# Refining a nanobody against fungal Vps28

The target is vacuolar protein sorting-associated protein 28 (Vps28) from Basidiomycota, possibly a single domain of it, and the binder is a 112-residue nanobody. All structures and binding outcomes here are computed predictions, and none comes from an assay.

Target sequence: MDHPAALHRIQVGVPATVEHSSEAGPETAKWVAETTQWFITFADALKLGMRAKDQLHPHLQELVTSYARFKGSKDWEGRSKMVGWLITLNGMKASEQLTEEQVRQLSFDIEHAYGEFLRSLSSKEDHS

Starting nanobody: EVQLVESGGGLVQAGGSLRLSCVASGITDDLDLAAWYRQPPGNERDWVATILGDKTYYADSVKGRFTVSRDNAKNTLYLQMNSLEPEDTATYYCWDYRRRIWGQGTLVTVSS

Folding the sequences together gives this model.
Amino acid sequence: MDHPAALHRIQVGVPATVEHSSEAGPETAKWVAETTQWFITFADALKLGMRAKDQLHPHLQELVTSYARFKGSKDWEGRSKMVGWLITLNGMKASEQLTEEQVRQLSFDIEHAYGEFLRSLSSKEDHS
Amino acid sequence: EVQLVESGGGLVQAGGSLRLSCVASGITDDLDLAAWYRQPPGNERDWVATILGDKTYYADSVKGRFTVSRDNAKNTLYLQMNSLEPEDTATYYCWDYRRRIWGQGTLVTVSS
């Protein structure tokens, strides 16, 4: 969000604290909330017993699409692992189900990617 | 408005080669995570290849014959298709994960 010209005088009162918080615009906040929602939605789908390609692929595609918008995510391990799971699902038939071992690994990879996502947001917002 | 435009399709003999292009316009950054899909006549859209940064991934049916690549200076995704088979006949689409958009497709017909 651009700072209106009048606001730069007001922000000078607490410049360092306000500046590193205020550089996250409303679009960034929505983006973070949506990506978090997709992470939670996908993890919940796995907990509720969704195992088939046609049940999981659309949710994972939305998660990957949302996650990929995040600045700085390009070469992070979590993104590569989520794309790897999309590739695995792509090779399956629509009603084919992941094995229990695959579900366990997918759940672990999603939790790991979520952690990387959150750490990236803290680093970006705290020091900019 | 962001748009993807595929080109390079056409009629080619089995065993031949073709290079498809997908030009992204209206983007402010690169095509870091993007894919090629294809839709054979009367069938569902099937995944072909994905590029993620410097990493590439391929469907088993095209592995070793197709190569996906990207030119970030031109915001263009490429699909080099070698040793084409009649089963490769399809409309080929590019997909941008980040913007959730498809191109309009380019038809490839492989004759025996």

Residues are numbered sequentially along each chain, without an antibody numbering scheme.

The starting design sits against a largely helical surface. In the binder's CDR1, D30 forms a salt bridge with target K74, D32 rests against K74 and pairs with R79, and L33 contacts V83. Framework W47 lies on target I87 and N90. In CDR2, L52 covers target R79, S80 and V83, while Y57 leans on I87.

In CDR3, Y97 meets target L86, and R98 lies against A68 and hydrogen-bonds to the backbone of R69. Binder R100 pairs with target E62 and rests on T65, close to the like charge of R69.

Every mutation is in the binder. Each variant is built on the current lead, meaning the best design so far, and compared with it.

## 1. L52D + R98E

With L52D + R98E, predicted binding goes up. In CDR2, leucine lay against target R79 without complementing its charge, whereas D52 forms a salt bridge with it and still contacts V83. In CDR3, E98 gives up arginine's hydrogen bond and only grazes target T65, A68 and R69. Binder D30 also loses its salt bridge with K74.

Both mutations make the binder more negative opposite target arginines, which may explain the gain, though their separate contributions are unknown. Both carry forward in the new lead.

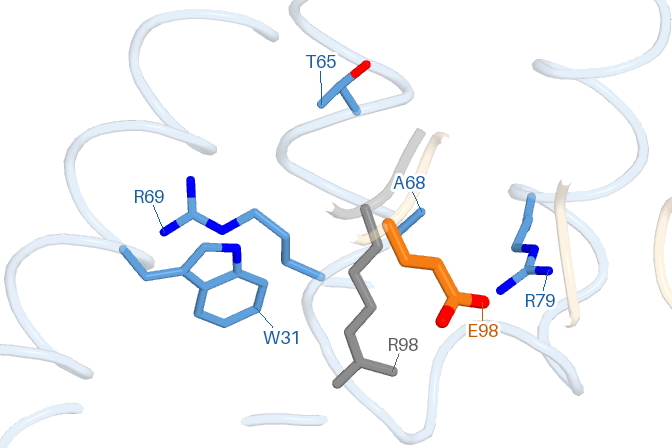
R98E near target T65, A68 and R69, with the old side chain in gray, the new one in orange and target residues in blue. In every panel, a dashed line is a polar contact in that particular model; the discussion ignores those that don't recur across predictions.

## 2. L33E + Y57W

Modelled binding deteriorates after L33E + Y57W. E33 trades leucine's contact with target V83 for a salt bridge with R79, and W57 spreads from I87 onto V83. Binder K55 picks up target S80 and Y97 picks up V64, while T50 loses I87 and D52 loses V83.

Placing a carboxylate beside nonpolar surface may cost more than the salt bridge returns, but the tryptophan could also be responsible. Neither mutation is kept.

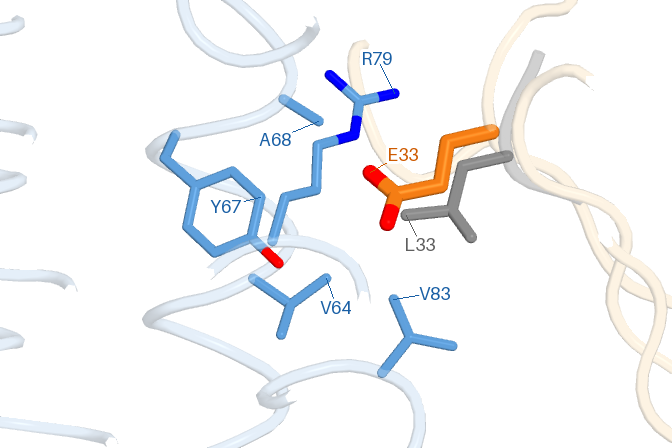
L33E beside target V64, A68, R79 and V83.

## 3. L33Y

Engineered into the current lead, L33Y is predicted to loosen binding sharply. Leucine rested on target V83, but the tyrosine variant yields no reliable model of the complex, so its contacts cannot be read. One possibility is that the hydroxyl on the ring finds neither room nor a hydrogen-bond partner here. The lead keeps L33.

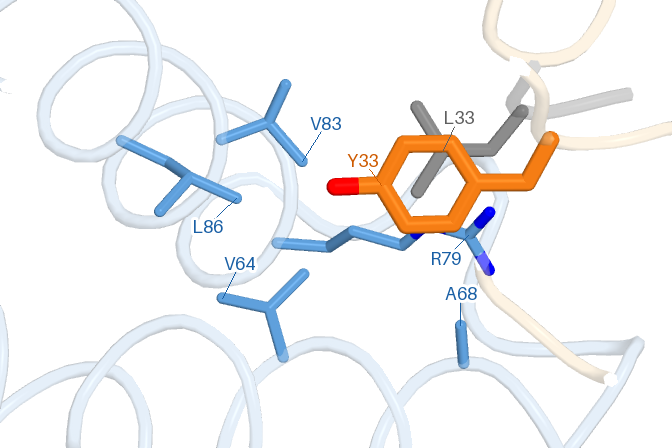
L33Y with target V64, A68, R79, V83 and L86.

## 4. D52T

Carrying D52T, the binder is impaired in predicted binding. Aspartate formed a salt bridge with target R79 and contacted V83, while threonine offers only a hydrogen bond to R79. A neutral hydroxyl seems a poorer match for this arginine than a carboxylate, although the lost V83 contact may matter too. D52 stays.

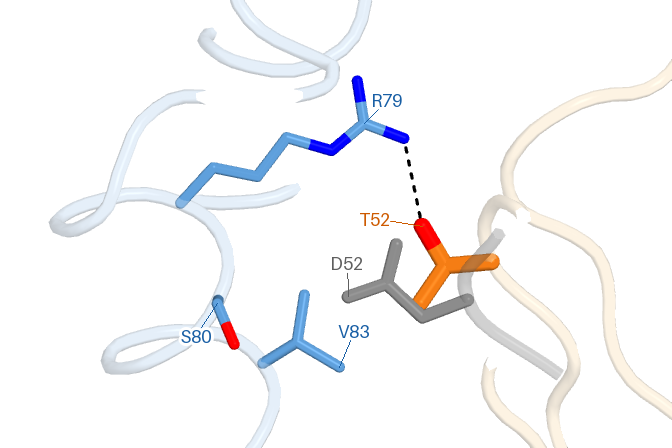
D52T next to target R79, S80 and V83.

## 5. E98D

If E98D is introduced, the target is expected to find the nanobody a looser partner. Glutamate brushed target T65, A68 and R69, and the shorter aspartate only skims R69. Since the charge is the same, the result suggests that reach toward the helix matters at this CDR3 position. The lead retains E98.

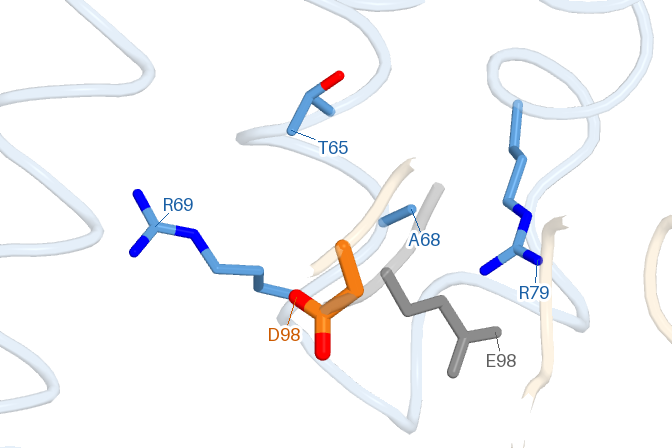
E98D facing target T65, A68 and R69.

## 6. D32W

If D32W is made, computed binding is likely to be comparable. Tryptophan keeps the contact with target K74 but cannot reproduce aspartate's salt bridge with R79. A broad ring against the lysine's carbon chain may compensate, or that salt bridge may contribute little. With no clear gain, D32 remains.

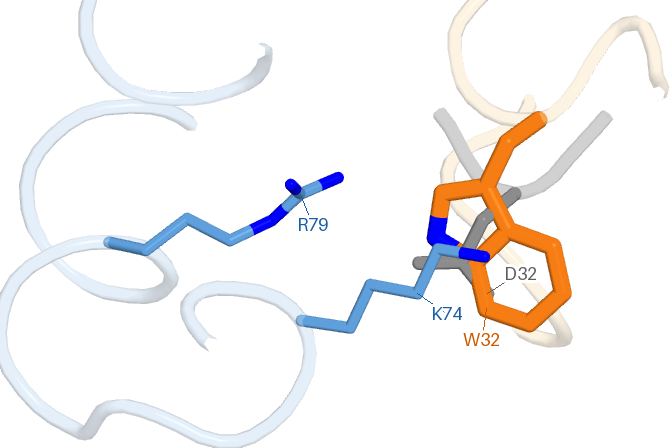
D32W alongside target K74 and R79.

## 7. L33F

For L33F, predicted binding rises. Leucine reached only target V83, whereas phenylalanine spans V64, A68 and V83. The gain comes even though binder D32 loses its salt bridge with R79 and D52 loses its contact with V83.

The ring appears to fill a hydrophobic patch that leucine only partly covered. Tyrosine differs by just a hydroxyl and fared far worse, which suggests that the patch needs an entirely nonpolar ring of this size. F33 joins the lead.

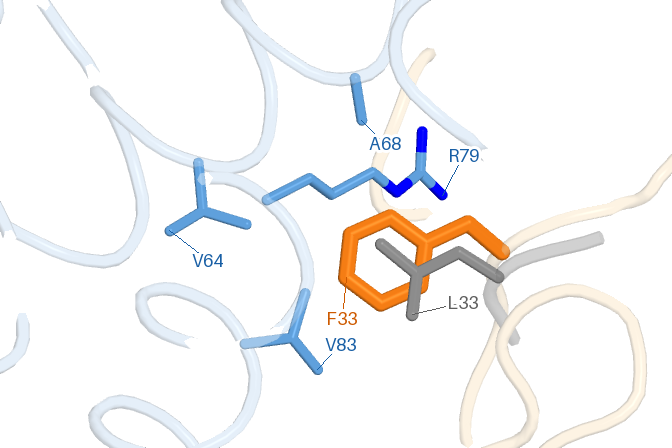
L33F among target V64, A68, R79 and V83.

## 8. R100Y

Modelled binding deteriorates severely after R100Y. In the current lead, this CDR3 arginine forms a salt bridge with target E62, hydrogen-bonds to its backbone and rests on T65. Tyrosine lies against Q61 and T65 but loses the hold on E62, and binder E98 slips off A68, which it contacts in this lead.

The mutation does remove a positive charge near target R69, but the pairing with E62 appears to be worth much more than that relief. R100 is retained.

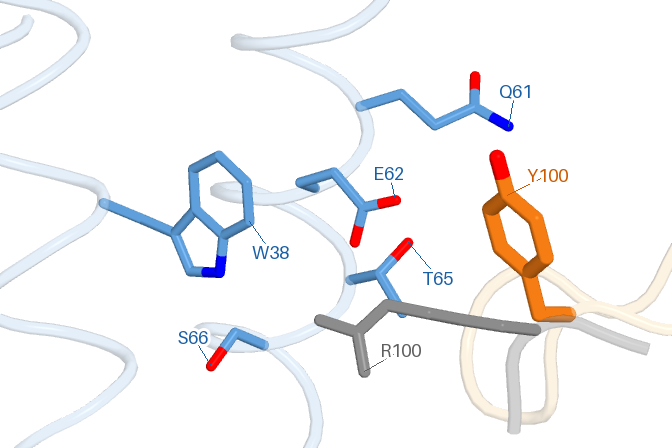
R100Y near target Q61, E62 and T65.

## 9. Y97S

Placed in the current lead, Y97S weakens predicted binding. Tyrosine reached from CDR3 to target L86, while the small serine merely grazes T65. Binder T50 also loses its contact with I87. Removing the ring probably leaves nonpolar target surface uncovered, so Y97 stays.

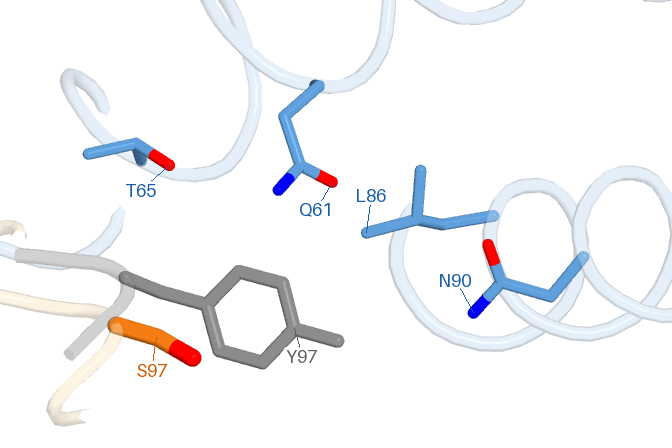
Y97S with target Q61, T65, L86 and N90.

## 10. Y57N

Carrying Y57N, the binder is essentially unchanged in predicted binding. In this lead, the CDR2 tyrosine covers target V83 and I87, and asparagine keeps only I87. The ring's contact with V83 therefore seems dispensable, and a small polar side chain can serve here. It brings no advantage, so the lead keeps Y57.

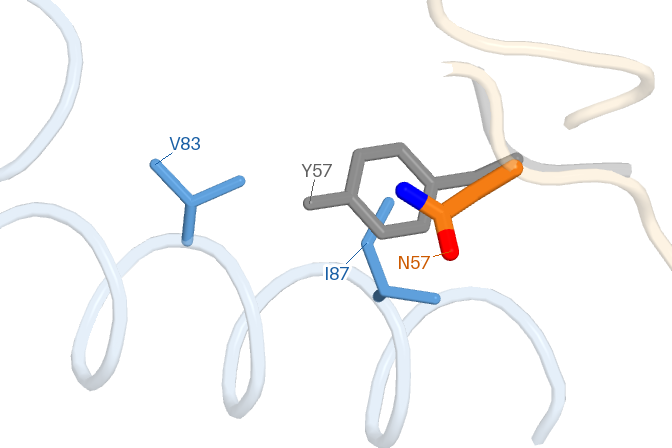
Y57N beside target V83 and I87.

## 11. Y97W

With Y97W, the target is expected to find the nanobody a much looser partner. Tryptophan keeps tyrosine's contact with target L86, adds Q61 and makes a backbone hydrogen bond to T65. Elsewhere, binder E98 leaves A68 and R100 is no longer close to R69.

These contacts alone do not explain so large a loss. The changes at neighbouring residues hint that the bulkier ring displaces CDR3. Tyrosine, now preferred over both a smaller and a larger residue, is kept.

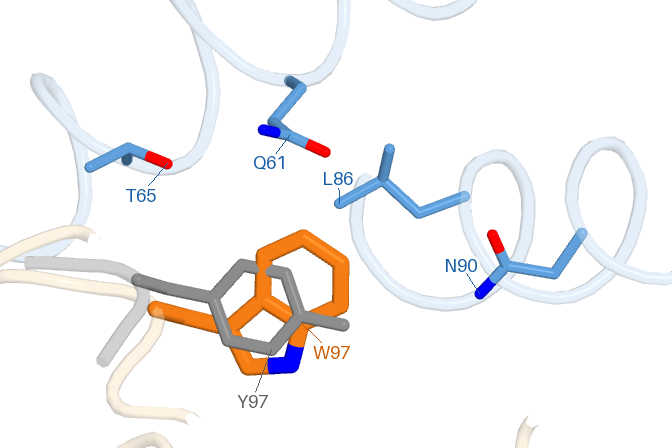
Y97W among target Q61, T65, L86 and N90.

## 12. Y57L + Y97S

If Y57L + Y97S is made, computed binding is likely to be far poorer. The tyrosines covered target V83 and I87 from CDR2 and L86 from CDR3, and without them no dependable pose emerges. Y97S alone caused a smaller loss, so leucine at 57 probably adds to the damage, either itself or through the combination. Neither is adopted.

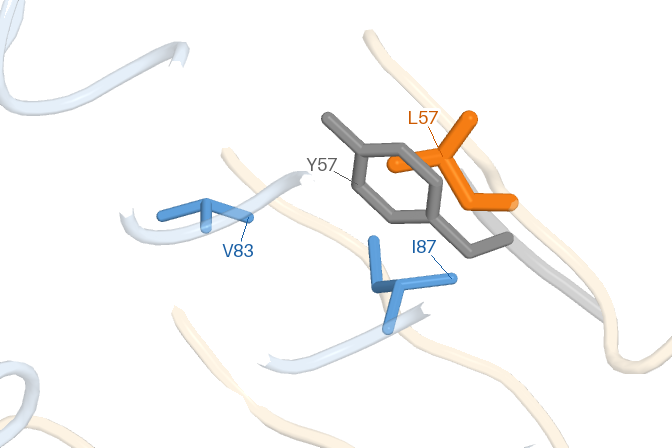
Y57L next to target V83 and I87.

## 13. F33I

For F33I, predicted binding falls steeply. Isoleucine contacts target R79 and V83 but loses phenylalanine's reach to V64 and A68. Binder D32 switches its salt bridge from K74, its partner in this lead, to R79.

Hydrophobicity alone seems insufficient, since the shorter, beta-branched side chain cannot span the same patch as the flat ring. F33 remains.

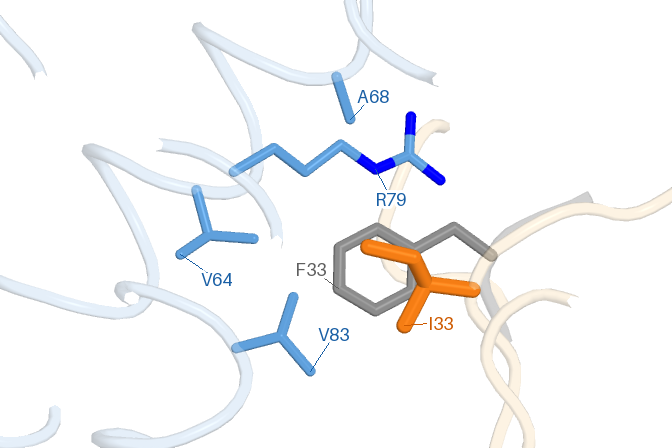
F33I with target V64, A68, R79 and V83.

## 14. F33L + K55H

Modelled binding declines after F33L + K55H. Like isoleucine, L33 contacts target R79 and V83 while leaving V64 and A68, and binder D32 again moves from K74 to R79. D52 regains V83. In CDR2, K55 only skimmed target S80, and histidine makes no lasting contact.

Losing the ring is the likelier cause, given the earlier comparison of leucine and phenylalanine, though the effect of K55H is not isolated. The lead is unchanged.

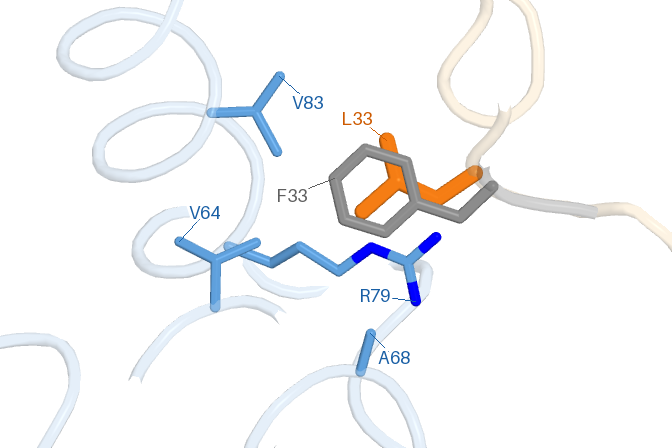
F33L near target V64, A68, R79 and V83.

## 15. Y57I

Engineered into the current lead, Y57I greatly loosens predicted binding. Tyrosine lay on target V83 and I87, but the isoleucine variant cannot be placed on the target with confidence.

Isoleucine might seem a natural partner for those nonpolar residues, yet asparagine was tolerated and isoleucine is not. The contacts offer no explanation, though side-chain shape or an effect on CDR2 conformation could be involved. Y57 stays.

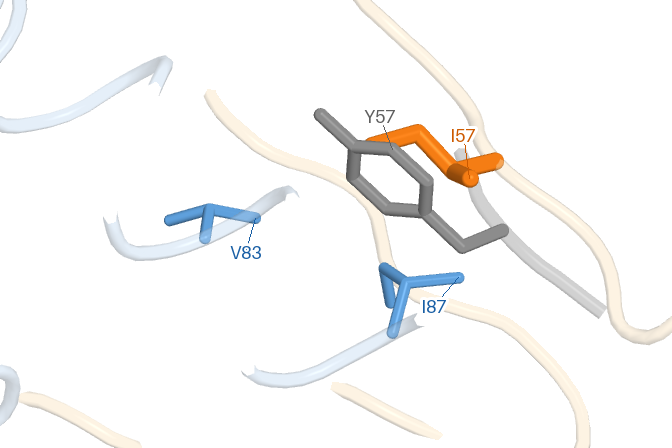
Y57I facing target V83 and I87.

## 16. D32E + W95S

Carrying D32E + W95S, the binder is weaker in predicted binding. Aspartate rested against target K74 and formed a salt bridge with it, whereas the longer glutamate hardly reaches it. In CDR3, W95 grazed target Q61, and serine has no stable contact.

The lost salt bridge may contribute, although D32W was tolerated in an earlier lead. Removing a large ring at 95 might also unsettle the loop. The effects cannot be separated, and both mutations are dropped.

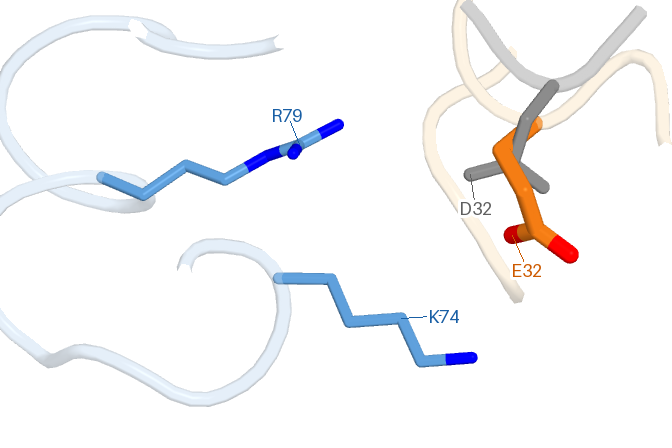
D32E beside target K74 and R79.

## 17. K55T + W95Y

If K55T + W95Y is introduced, the target is expected to find the nanobody an equivalent partner. Threonine loses lysine's faint contact with target S80, and tyrosine brushes Q61 much as tryptophan did. Both positions lie at the edge of the interface, which probably explains why the pair is tolerated. The lead keeps K55 and W95.

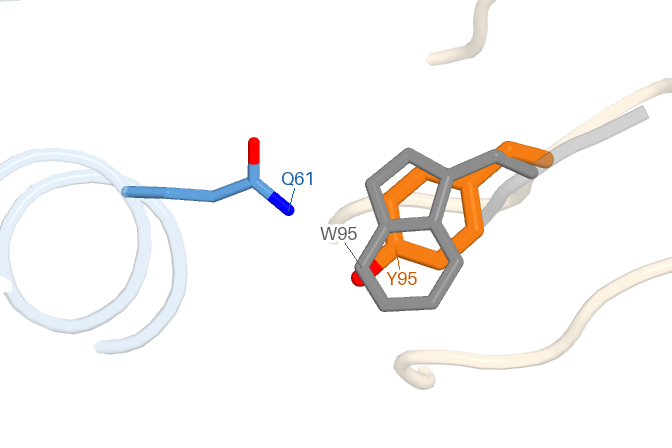
W95Y next to target Q61.

## 18. E98L

If E98L is made, computed binding is likely to be better. Glutamate and leucine both lie against target A68, so the gain involves no new partner. The likely difference is chemical: leucine covers the alanine's methyl group without bringing along a carboxylate that lacks a salt bridge.

This fits the loss with aspartate, which kept the charge but had less reach. L98 carries forward in the new lead.

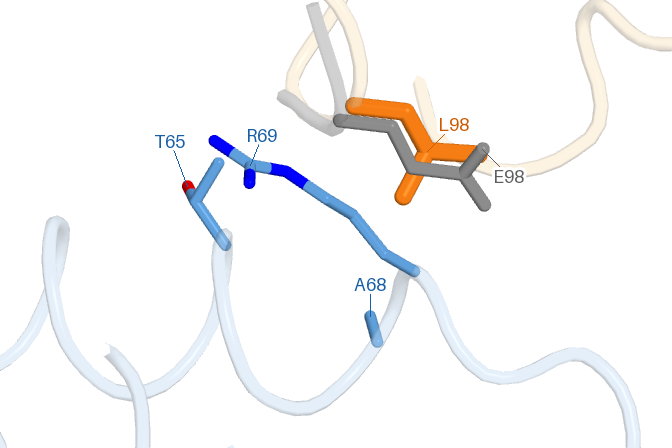
E98L with target T65, A68 and R69.

## 19. D52R + Y57Q

With D52R + Y57Q, predicted binding drops dramatically. The lead pairs D52 with target R79 and lays Y57 over V83 and I87, but this variant gives no trustworthy binding pose. Arginine at 52 would face another arginine, making repulsion a plausible cause. Position 57 is also sensitive to substitution, so glutamine may share responsibility. Neither is kept.

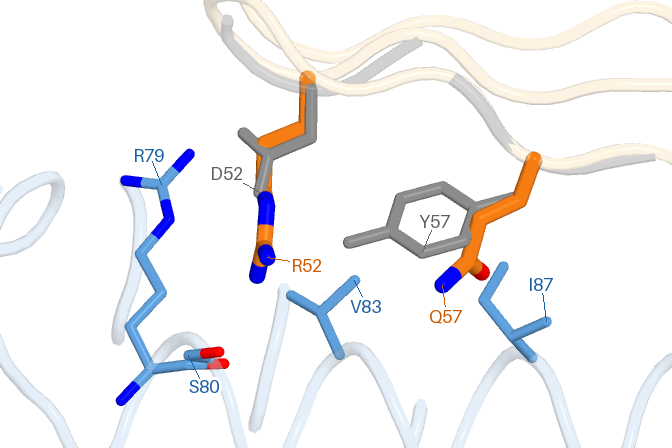
D52R + Y57Q laid onto the current lead's pose, with target R79, S80, V83 and I87.

## The final design

The best design is variant 18, which differs from the start by L33F + L52D + R98L. It is predicted to bind far better than the starting nanobody, and its interface is modelled with confidence.

Final sequence: EVQLVESGGGLVQAGGSLRLSCVASGITDDLDFAAWYRQPPGNERDWVATIDGDKTYYADSVKGRFTVSRDNAKNTLYLQMNSLEPEDTATYYCWDYLRRIWGQGTLVTVSS

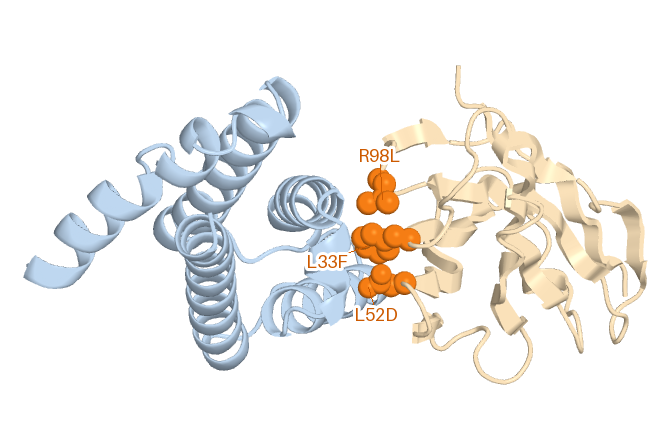
The whole final complex, with the target in pale blue, the binder in pale orange and the side chains that differ from the start as orange spheres.

## What this target wants from a binder

The predictions favor a nonpolar centre with matched charges around it. Binder F33 spans target V64, A68 and V83, and L98 also covers A68. Phenylalanine is the best residue tried at 33, where tyrosine and isoleucine are especially costly. At 98, leucine is preferred to either acid. Binder W47 lies on target I87 and N90, and T50 on I87, though neither was varied.

Among the charges, the models favor aspartate at 52 opposite target R79 and arginine at 100 opposite E62. They argue against neutralizing either, and probably against a positive charge at 52. Binder D29 and D32 pair with target K71 and K74, although D29 is untested and D32 tolerated tryptophan in an earlier lead.

Tyrosine is favored over serine and tryptophan at 97, even though its contact in the final model is a backbone hydrogen bond to target T65. Position 57, over target I87, accepts tyrosine or asparagine, while isoleucine is best avoided and leucine is suspect. Peripheral positions 55 and 95 tolerate threonine and tyrosine together. Throughout, the predictions reward side chains of suitable shape and chemistry more reliably than added bulk or additional contacts.